Researcher: The site on multifunctional methyltransferase subunit TRM112 homolog A mixes greasy side chains with charged and polar ones, so a binder has to cover the former without leaving the latter stripped of water and unpartnered. Ours is a nanobody, and both chains are numbered sequentially, with no antibody scheme.

The target is: MRLITHNMLSCNIKGVTSGFPLRIEAGNVIEKEVDFNPDFIRHMFAKIEWKALVEGARSMGYAELPEESPDAAVLKSDEPFLKKLHHALLELHLEEGALVCPETGRKFPVNKGIPNMLLHEDEV

The starting binder is: QLQLVESGGGLVQAGGSMRLSCAASRNIFLFSVGWHRQAPGKQRELVAKIAFEILDYADSVKGRFTISRDNTKNTVYLQMNSLKVEDTAVYYCAAGDLLTDLDYWGQGTQVTVSS

Co-folded model of the target and the binder:
């Protein structure tokens, strides 16, 4: 699971109101290279929840993102920053672990890089 | 530009299984790729789509169909199990460019489920 995916996932159990971001329990994290596309990274920056990305990256062993979201104008001229964002979003992989609802503590397993977000019948 | 070519369609008995393939002309890593179907006299509907590790399915196929992607082969698959007569349709591969929002469509492959 990449952090771009983590930034889009929430706990959808019936009655949960604070199911984002999911807490990462990292069992096995690997790095895989992805070709750098700065236009894609700029596009995704406008859509991501920054605080969730920073916390998710730290849970996966990457602490080089600033705590505060930079201005979008900085992204046009700061290629070193875009490469850090690219690395966090796309190149960190949670291969084994769990995603945990911050409200209920429900665990969603991650196996072979795929989160199982299926709800039980009594959770819908 | 992106070209999409579907394969693997045909005739199958109800309760059977079939695997569709969608071959892309280039790398599809930054695309949302999926399958739509159109039965005779009906509107085209989303069946399944994949973007990164996000898998999305129509309610009518959940638990029976599985979408997967092989980026090294630029190919997306639809594994269809427990097929029903209602699954009879032309199945289209579709890809959305996540950067440009442009959509690309294959020509479709017929799936026919006989009772």
């Amino acid at each position: 699971m990449r952090l771009i995916t983590h930034n889009m996932l929430s706990c959808n159990i019936k009655g949960v109101t604070s199911g984002f971001p999911l807490r990462i329990e990292a069992g096995n994290v690997i790095e895989k290279e992805v070709d750098f596309n700065p236009d894609f990274i700029r596009h995704m920056f406008a859509k991501i929840e920054w605080k969730a990305l920073v916390e998710g990256a730290r849970s996966m062993g990457y602490a080089e993102l600033p705590e505060e979201s930079p201005d979008a104008a900085v992204l046009k001229s700061d290629e070193p920053f875009l490469k850090k964002l690219h690395h966090a979003l796309l190149e960190l992989h949670l291969e084994e672990g769990a995603l945990v609802c911050p409200e209920t503590g429900r665990k969603f397993p991650v196996n072979k890089g795929i989160p199982n977000m299926l709800l039980h019948e009594d959770e819908v | 530009q992106l070209q999409l070519v579907e394969s693997g369609g045909g005739l199958v008995q109800a309760g059977g299984s079939m695997r569709l393939s969608c071959a892309a002309s280039r790398n599809i890593f930054l695309f949302s790729v999926g399958w739509h179907r159109q039965a005779p006299g009906k509107q085209r509907e989303l069946v399944a789509k994949i973007a990164f590790e996000i898998l999305d399915y129509a309610d009518s196929v959940k638990g029976r169909f599985t979408i997967s992607r092989d980026n090294t082969k630029n190919t997306v698959y639809l594994q269809m199990n427990s097929l029903k007569v209602e699954d009879t349709a032309v199945y289209y591969c579709a890809a959305g460019d996540l950067l440009t929002d442009l959509d690309y469509w294959g020509q479709g492959t017929q799936v026919t489920v006989s009772s």

How do they meet?

Modeller: In the binder's CDR1 loop, Phe29 and Leu30 rest against the target. CDR2 contributes Phe52, Glu53 and Ile54, and CDR3 adds Leu98 and Leu99. Every structure and outcome here comes from computation, not from an assay. Each step alters the best binder so far, the parent, and is judged against it.

Researcher: Does changing phenylalanine 29 to tyrosine gain or lose affinity?

Modeller: It loses a great deal of predicted affinity. Phe29 lies against the target's Arg2 and Val34, while the variant has no reliable binding pose. The added hydroxyl may be hard to accommodate there.

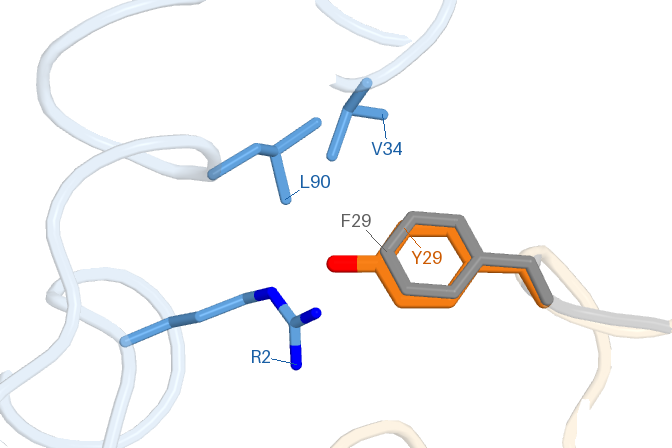
Phenylalanine 29 to tyrosine is overlaid on the parent's pose near target Arg2, Val34 and Leu90, with the old side chain gray, the new one orange and target residues blue. Each close-up shows one of several predicted models, with close polar atoms joined by dashes; a bond that most other predictions lack is treated as absent in the text.

Researcher: Is phenylalanine 52 to valine, with leucine 98 to glycine, an upgrade or a downgrade?

Modeller: A large predicted downgrade, with no dependable pose. The Phe52 ring sits among the target's Ile4, Phe40 and Leu90, and the Leu98 backbone hydrogen-bonds to target His43. Valine may underfill that hydrophobic patch and glycine may loosen CDR3, but the two effects cannot be separated.

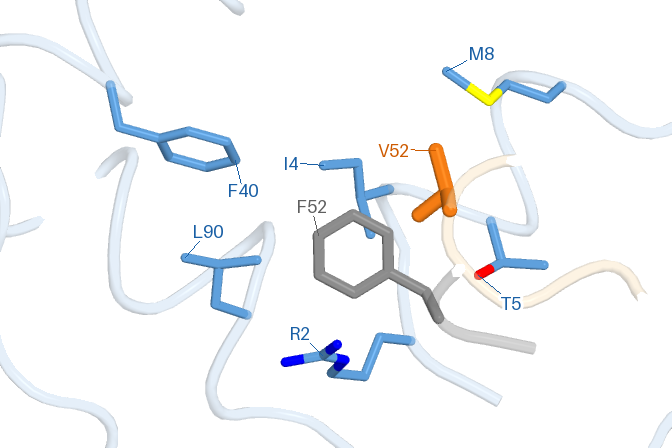
Phenylalanine 52 to valine is shown with target Ile4, Met8, Phe40 and Leu90.

Researcher: Does leucine 99 to glycine improve binding?

Modeller: No, predicted binding declines sharply. Leu99 leans on Asp39 and His43 in a target helix, and the variant cannot be placed with confidence. Glycine removes the side chain and frees the backbone, either of which could weaken the hold of CDR3.

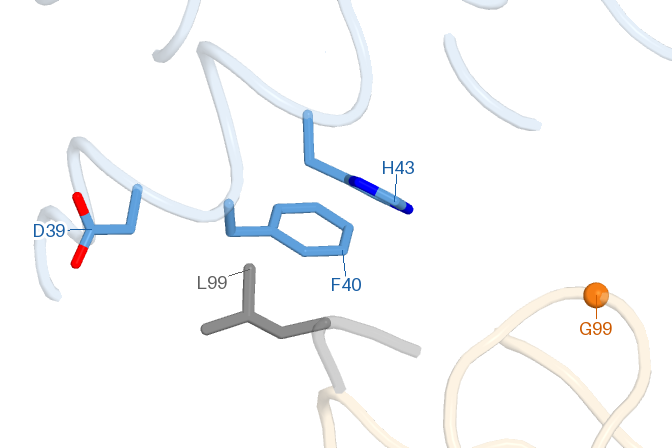
Leucine 99 to glycine is overlaid on the parent's pose beside target Asp39, Phe40 and His43.

Researcher: Does glutamate 53 to glutamine leave affinity intact?

Modeller: No, computed affinity drops steeply, and the pose becomes uncertain. Glu53 fits against the target's Met1, Arg2, Thr5 and Ile114. It forms a salt bridge with Arg2 and hydrogen-bonds to Thr5 and the Arg2 backbone. Glutamine has nearly the same shape but is neutral, which suggests that the charge matters.

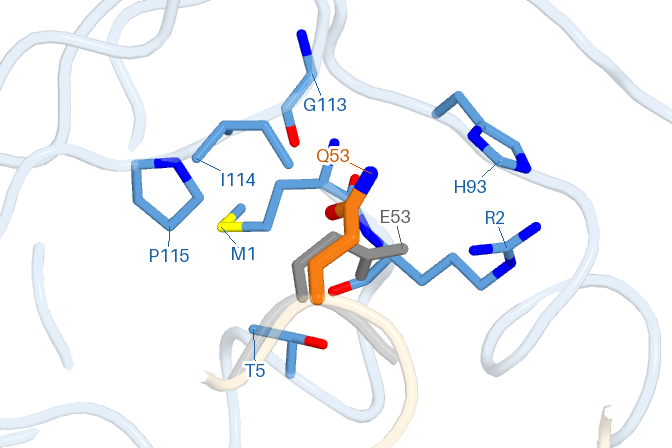
Glutamate 53 to glutamine is overlaid on the parent's pose among target Met1, Arg2, Thr5 and Ile114.

Researcher: Is affinity gained or lost with leucine 98 to serine?

Modeller: Much is predicted to be lost, and no trustworthy pose remains. Leu98 bonds to target His43 through its backbone, which serine also has, so the contacts do not explain this result.

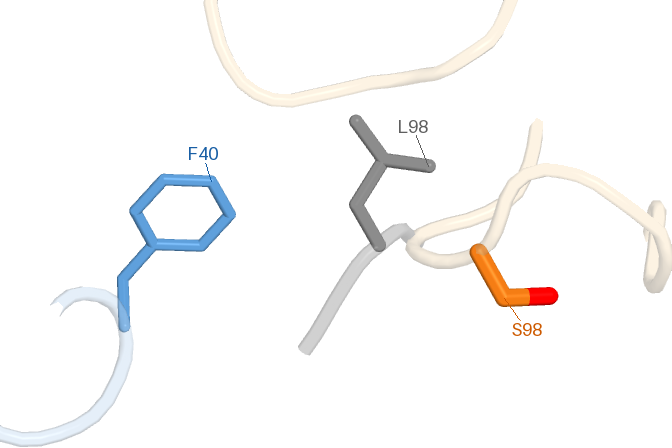
Leucine 98 to serine is overlaid on the parent's pose near target Phe40.

Researcher: Is glutamate 53 to methionine a move up or down?

Modeller: Far down in modelled binding, with no settled pose. Methionine has the length to reach the same spot, but it cannot pair with the charge of target Arg2 and is a poor hydrogen-bond partner for target Thr5. Filling the space appears insufficient.

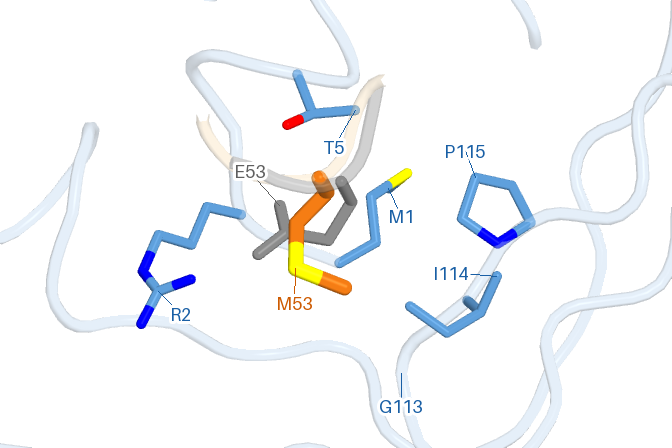
Glutamate 53 to methionine is overlaid on the parent's pose by target Met1, Arg2, Thr5 and Ile114.

Researcher: Is binding any better with alanine 51 to arginine?

Modeller: Yes, predicted binding improves, and this variant becomes the parent. Ala51, in CDR2, has no consistent contact with the target, whereas Arg51 just grazes its Met8. Meanwhile, the binder's Phe52 loses contact with target Phe40. The longer side chain may add some cover beside the hydrophobic patch, though so light a touch hardly explains the gain.

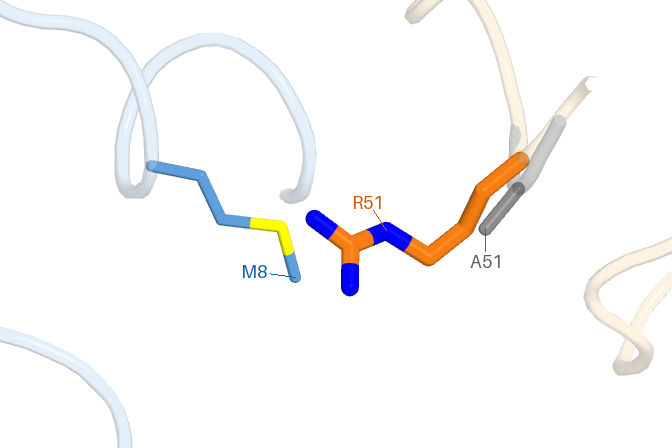
Alanine 51 to arginine is shown beside target Met8.

Researcher: Is affinity preserved with isoleucine 54 to proline?

Modeller: No, expected affinity falls a long way. Ile54 nestles against the target's Thr5 and Met8, and the variant finds no convincing pose. Proline restricts the backbone and removes its amide hydrogen, which could distort CDR2 right beside Glu53.

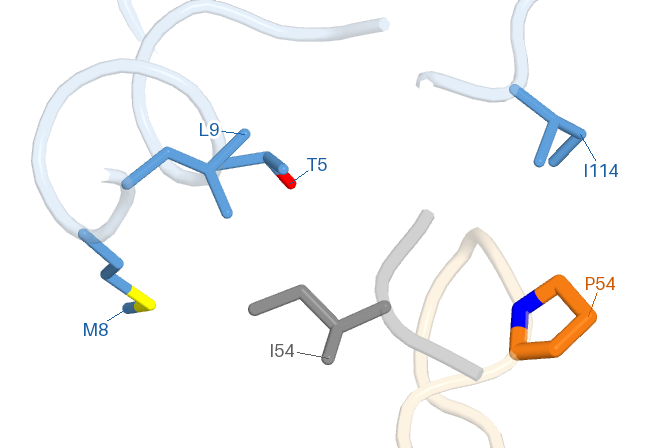
Isoleucine 54 to proline is overlaid on the parent's pose near target Thr5, Met8, Leu9 and Ile114.

Researcher: Does leucine 98 to glutamate, together with aspartate 101 to glutamate, gain or lose affinity?

Modeller: It gains predicted affinity, and both CDR3 swaps are carried forward. Where Leu98 offers only a backbone hydrogen bond, Glu98 rests against target His43, hydrogen-bonds to it and forms a salt bridge with target Lys47. The binder's Phe52 also regains target Phe40. Position 101 makes no lasting contact before or after. The new charge pair is a plausible cause, but neither swap is tested alone.

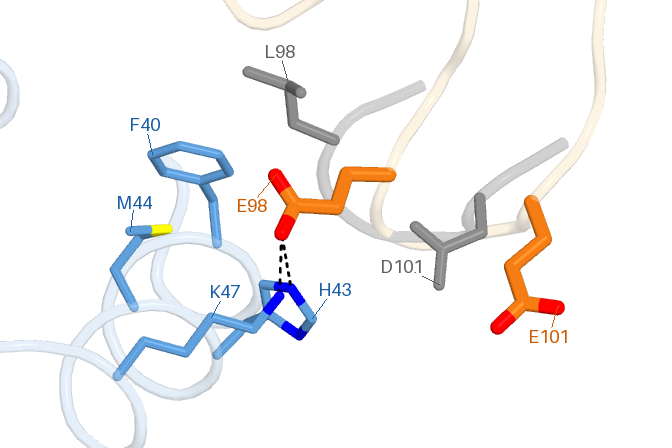
Leucine 98 to glutamate and aspartate 101 to glutamate are shown with target Phe40, His43, Met44 and Lys47.

Researcher: Is leucine 99 to proline an upgrade or a downgrade?

Modeller: A severe downgrade in the prediction. In this parent, Leu99 touches the target's Asp39, Phe40 and His43. Proline keeps none of those contacts, and neighbouring Glu98 stops resting against His43. As with glycine, losing leucine's cover of the helix probably hurts, and the loop may also change shape.

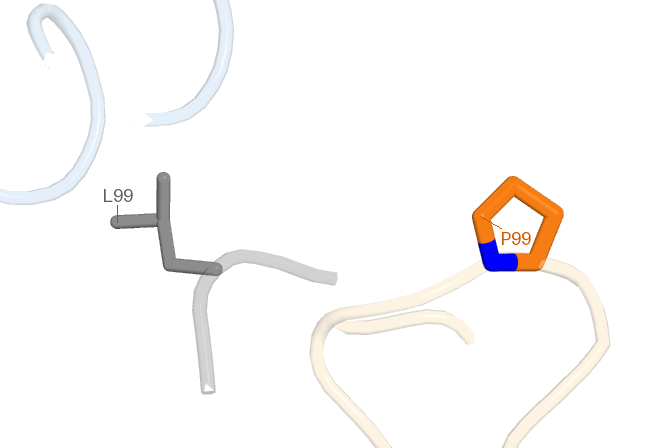
Leucine 99 to proline is shown with the parent overlaid on the new pose and no target residue near enough to draw.

Researcher: Does glutamate 53 to tyrosine improve on the parent?

Modeller: No, modelled binding is much weaker, and the pose is unresolved. A bulky neutral ring seems unable to replace the carboxylate that engages the target's Arg2 and Thr5, even with a hydroxyl to offer.

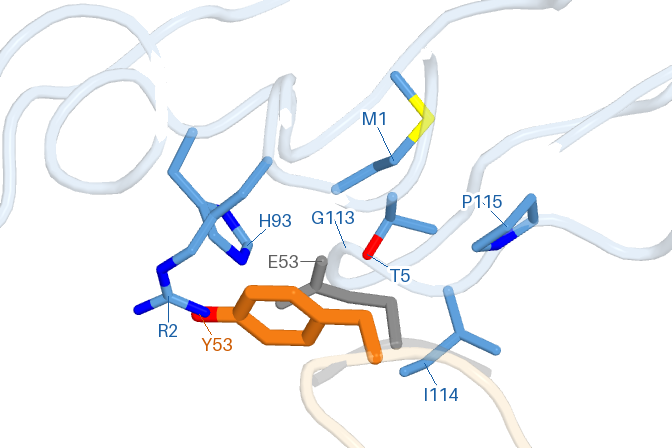
Glutamate 53 to tyrosine is overlaid on the parent's pose among target Met1, Arg2, Thr5 and Ile114.

Researcher: Does affinity hold with isoleucine 54 to histidine plus glutamate 98 to threonine?

Modeller: No, predicted affinity drops heavily, leaving no reliable pose. Histidine puts a polar ring where Ile54 meets the target's Thr5 and Met8. Threonine is short and neutral, so it cannot reproduce the salt bridge to target Lys47. Either swap, or both, could be responsible.

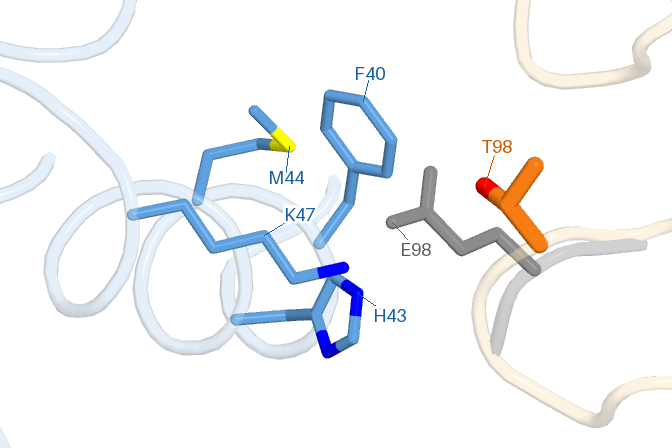
Glutamate 98 to threonine is overlaid on the parent's pose beside target Phe40, His43, Met44 and Lys47.

Researcher: Does phenylalanine 52 to tyrosine bring a gain or a loss?

Modeller: A loss of computed affinity, clear but less drastic. Tyr52 keeps the target's Ile4 and Phe40 and trades its Leu90 for Met8. The binder's Leu30 shifts from target Asn37 to Leu90, and Glu53 adds a backbone hydrogen bond to target Thr5, but Glu98 loses both its packing and its hydrogen bond with target His43. The hydroxyl may suit this greasy patch poorly and nudge the whole interface.

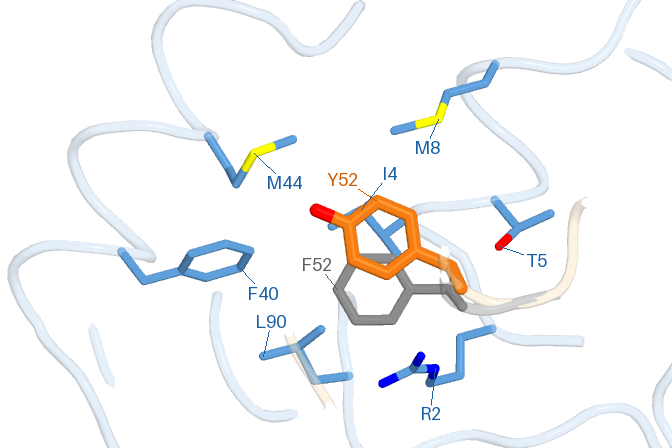
Phenylalanine 52 to tyrosine is shown among target Ile4, Met8, Phe40 and Leu90.

Researcher: Which way does glutamate 53 to aspartate move binding?

Modeller: Sharply down in the prediction, with no secure pose. Aspartate keeps the charge but is one carbon shorter. The carboxylate probably needs glutamate's reach to meet the target's Arg2 side chain, Arg2 backbone and Thr5 together.

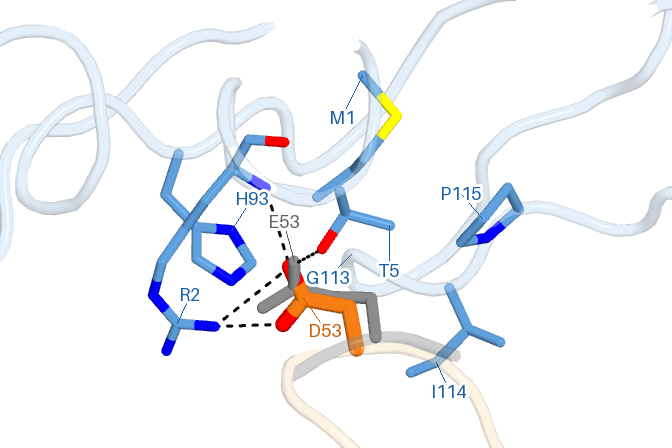
Glutamate 53 to aspartate is shown with target Met1, Arg2, Thr5 and Ile114.

Researcher: Does returning arginine 51 to alanine improve binding?

Modeller: No, predicted binding declines greatly. Arg51 only brushes the target's Met8, Phe40 and Met44, yet without it this binder cannot be placed reliably. That agrees with the earlier preference for arginine, though these faint contacts do not account for the size of the effect.

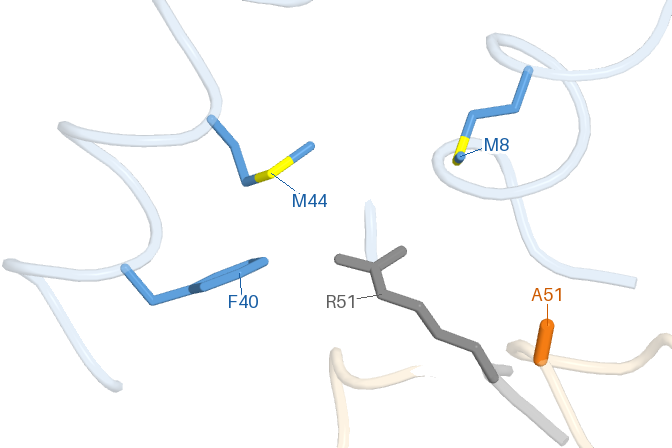
Arginine 51 to alanine is shown near target Met8, Phe40 and Met44.

Researcher: Does phenylalanine 29 to aspartate leave affinity unchanged?

Modeller: No, predicted affinity actually increases, and this becomes the parent. The ring's contacts with the target's Arg2 and Val34 give way to a salt bridge with Arg2. The binder's Leu30 moves from target Asn37 to Leu90, and Glu53 gains a backbone hydrogen bond to target Thr5. Those two shifts also accompany the unfavorable Tyr52, so the charge pair is the likelier explanation. A small acid seems to suit this spot better than either aromatic ring.

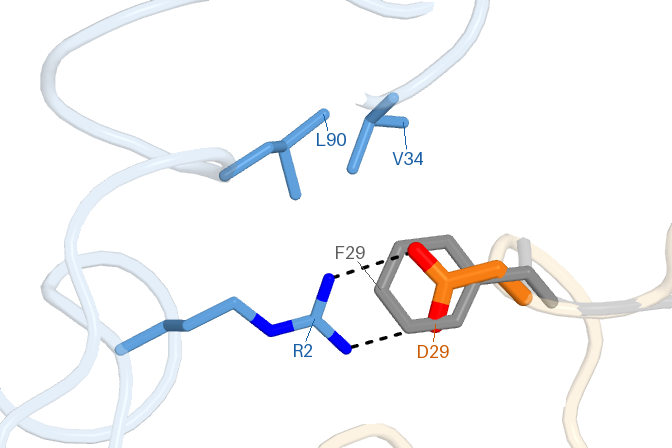
Phenylalanine 29 to aspartate is shown with target Arg2, Val34 and Leu90.

Researcher: Does phenylalanine 52 to glutamine, with glutamate 53 to arginine, gain or lose affinity?

Modeller: It loses much of its modelled affinity and has no credible pose. Glutamine replaces a ring that now contacts the target's Ile4, Met8, Phe40 and Leu90, while arginine would bring a positive charge up to target Arg2. Both look unfavorable, but their shares are unknown.

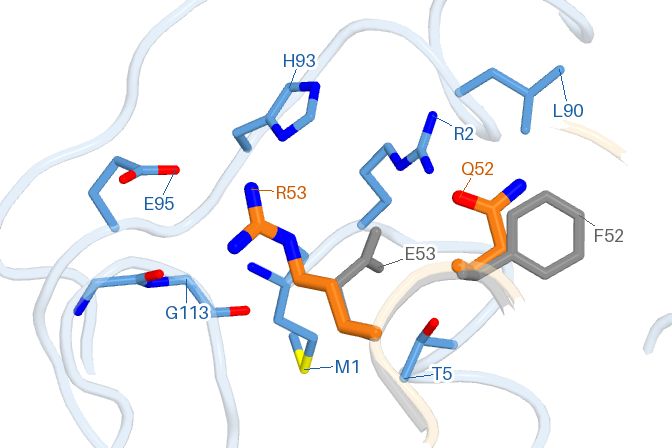
Glutamate 53 to arginine and phenylalanine 52 to glutamine are overlaid on the parent's pose near target Met1, Arg2, Thr5 and Leu90.

Researcher: On this parent, is glutamate 53 to methionine an upgrade or a downgrade?

Modeller: Again a large predicted downgrade, with the pose in doubt. Although Asp29 now also pairs with target Arg2, it apparently cannot stand in for the salt bridge and hydrogen bonds of Glu53.

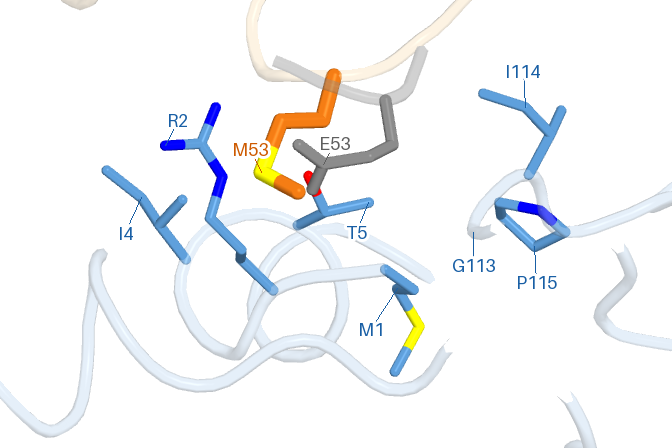
Glutamate 53 to methionine is overlaid on the parent's pose among target Met1, Arg2, Ile4, Thr5 and Ile114.

Researcher: Which design ranks highest overall?

Modeller: The one carrying Asp29, Arg51, Glu98 and Glu101. It is predicted to bind far better than the start, with a confidently modelled interface.

Its sequence is: QLQLVESGGGLVQAGGSMRLSCAASRNIDLFSVGWHRQAPGKQRELVAKIRFEILDYADSVKGRFTISRDNTKNTVYLQMNSLKVEDTAVYYCAAGDELTELDYWGQGTQVTVSS

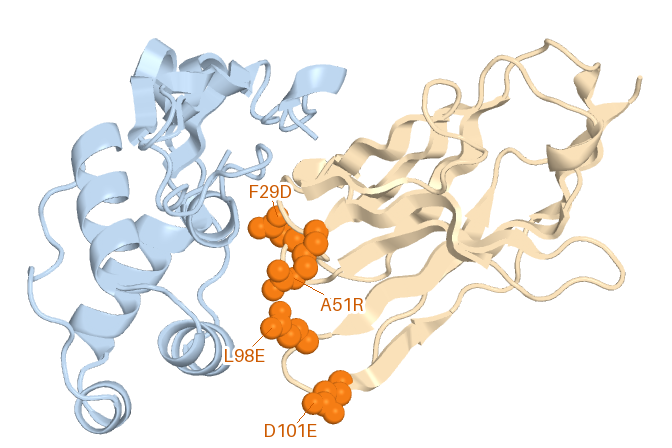
The whole final complex is shown with the target pale blue, the binder pale orange and the side chains that differ from the start as orange spheres.

Researcher: So what does this target want from a binder?

Modeller: The predictions favor a hydrophobic centre flanked by acids. On one side, binder Glu53 and Asp29 pair with target Arg2, although the framework's Arg69 leaves a like charge nearby. On the other, binder Glu98 meets target His43 and Lys47, with the caveat that it arrives together with Glu101. Between them, Leu30, Phe52 and Ile54 cover the target's Ile4, Met8, Phe40 and Leu90, while binder Leu55 reaches target Ile114 and Leu99 lies on target Asp39 and His43. Arginine is favored over alanine at 51, for reasons that remain unclear.

Position 53 appears to need both glutamate's charge and its length, since every replacement tried fares far worse. The predictions also argue against adding a hydroxyl to the rings at 29 or 52, against proline at 54 or 99, and against very small side chains at 98 or 99.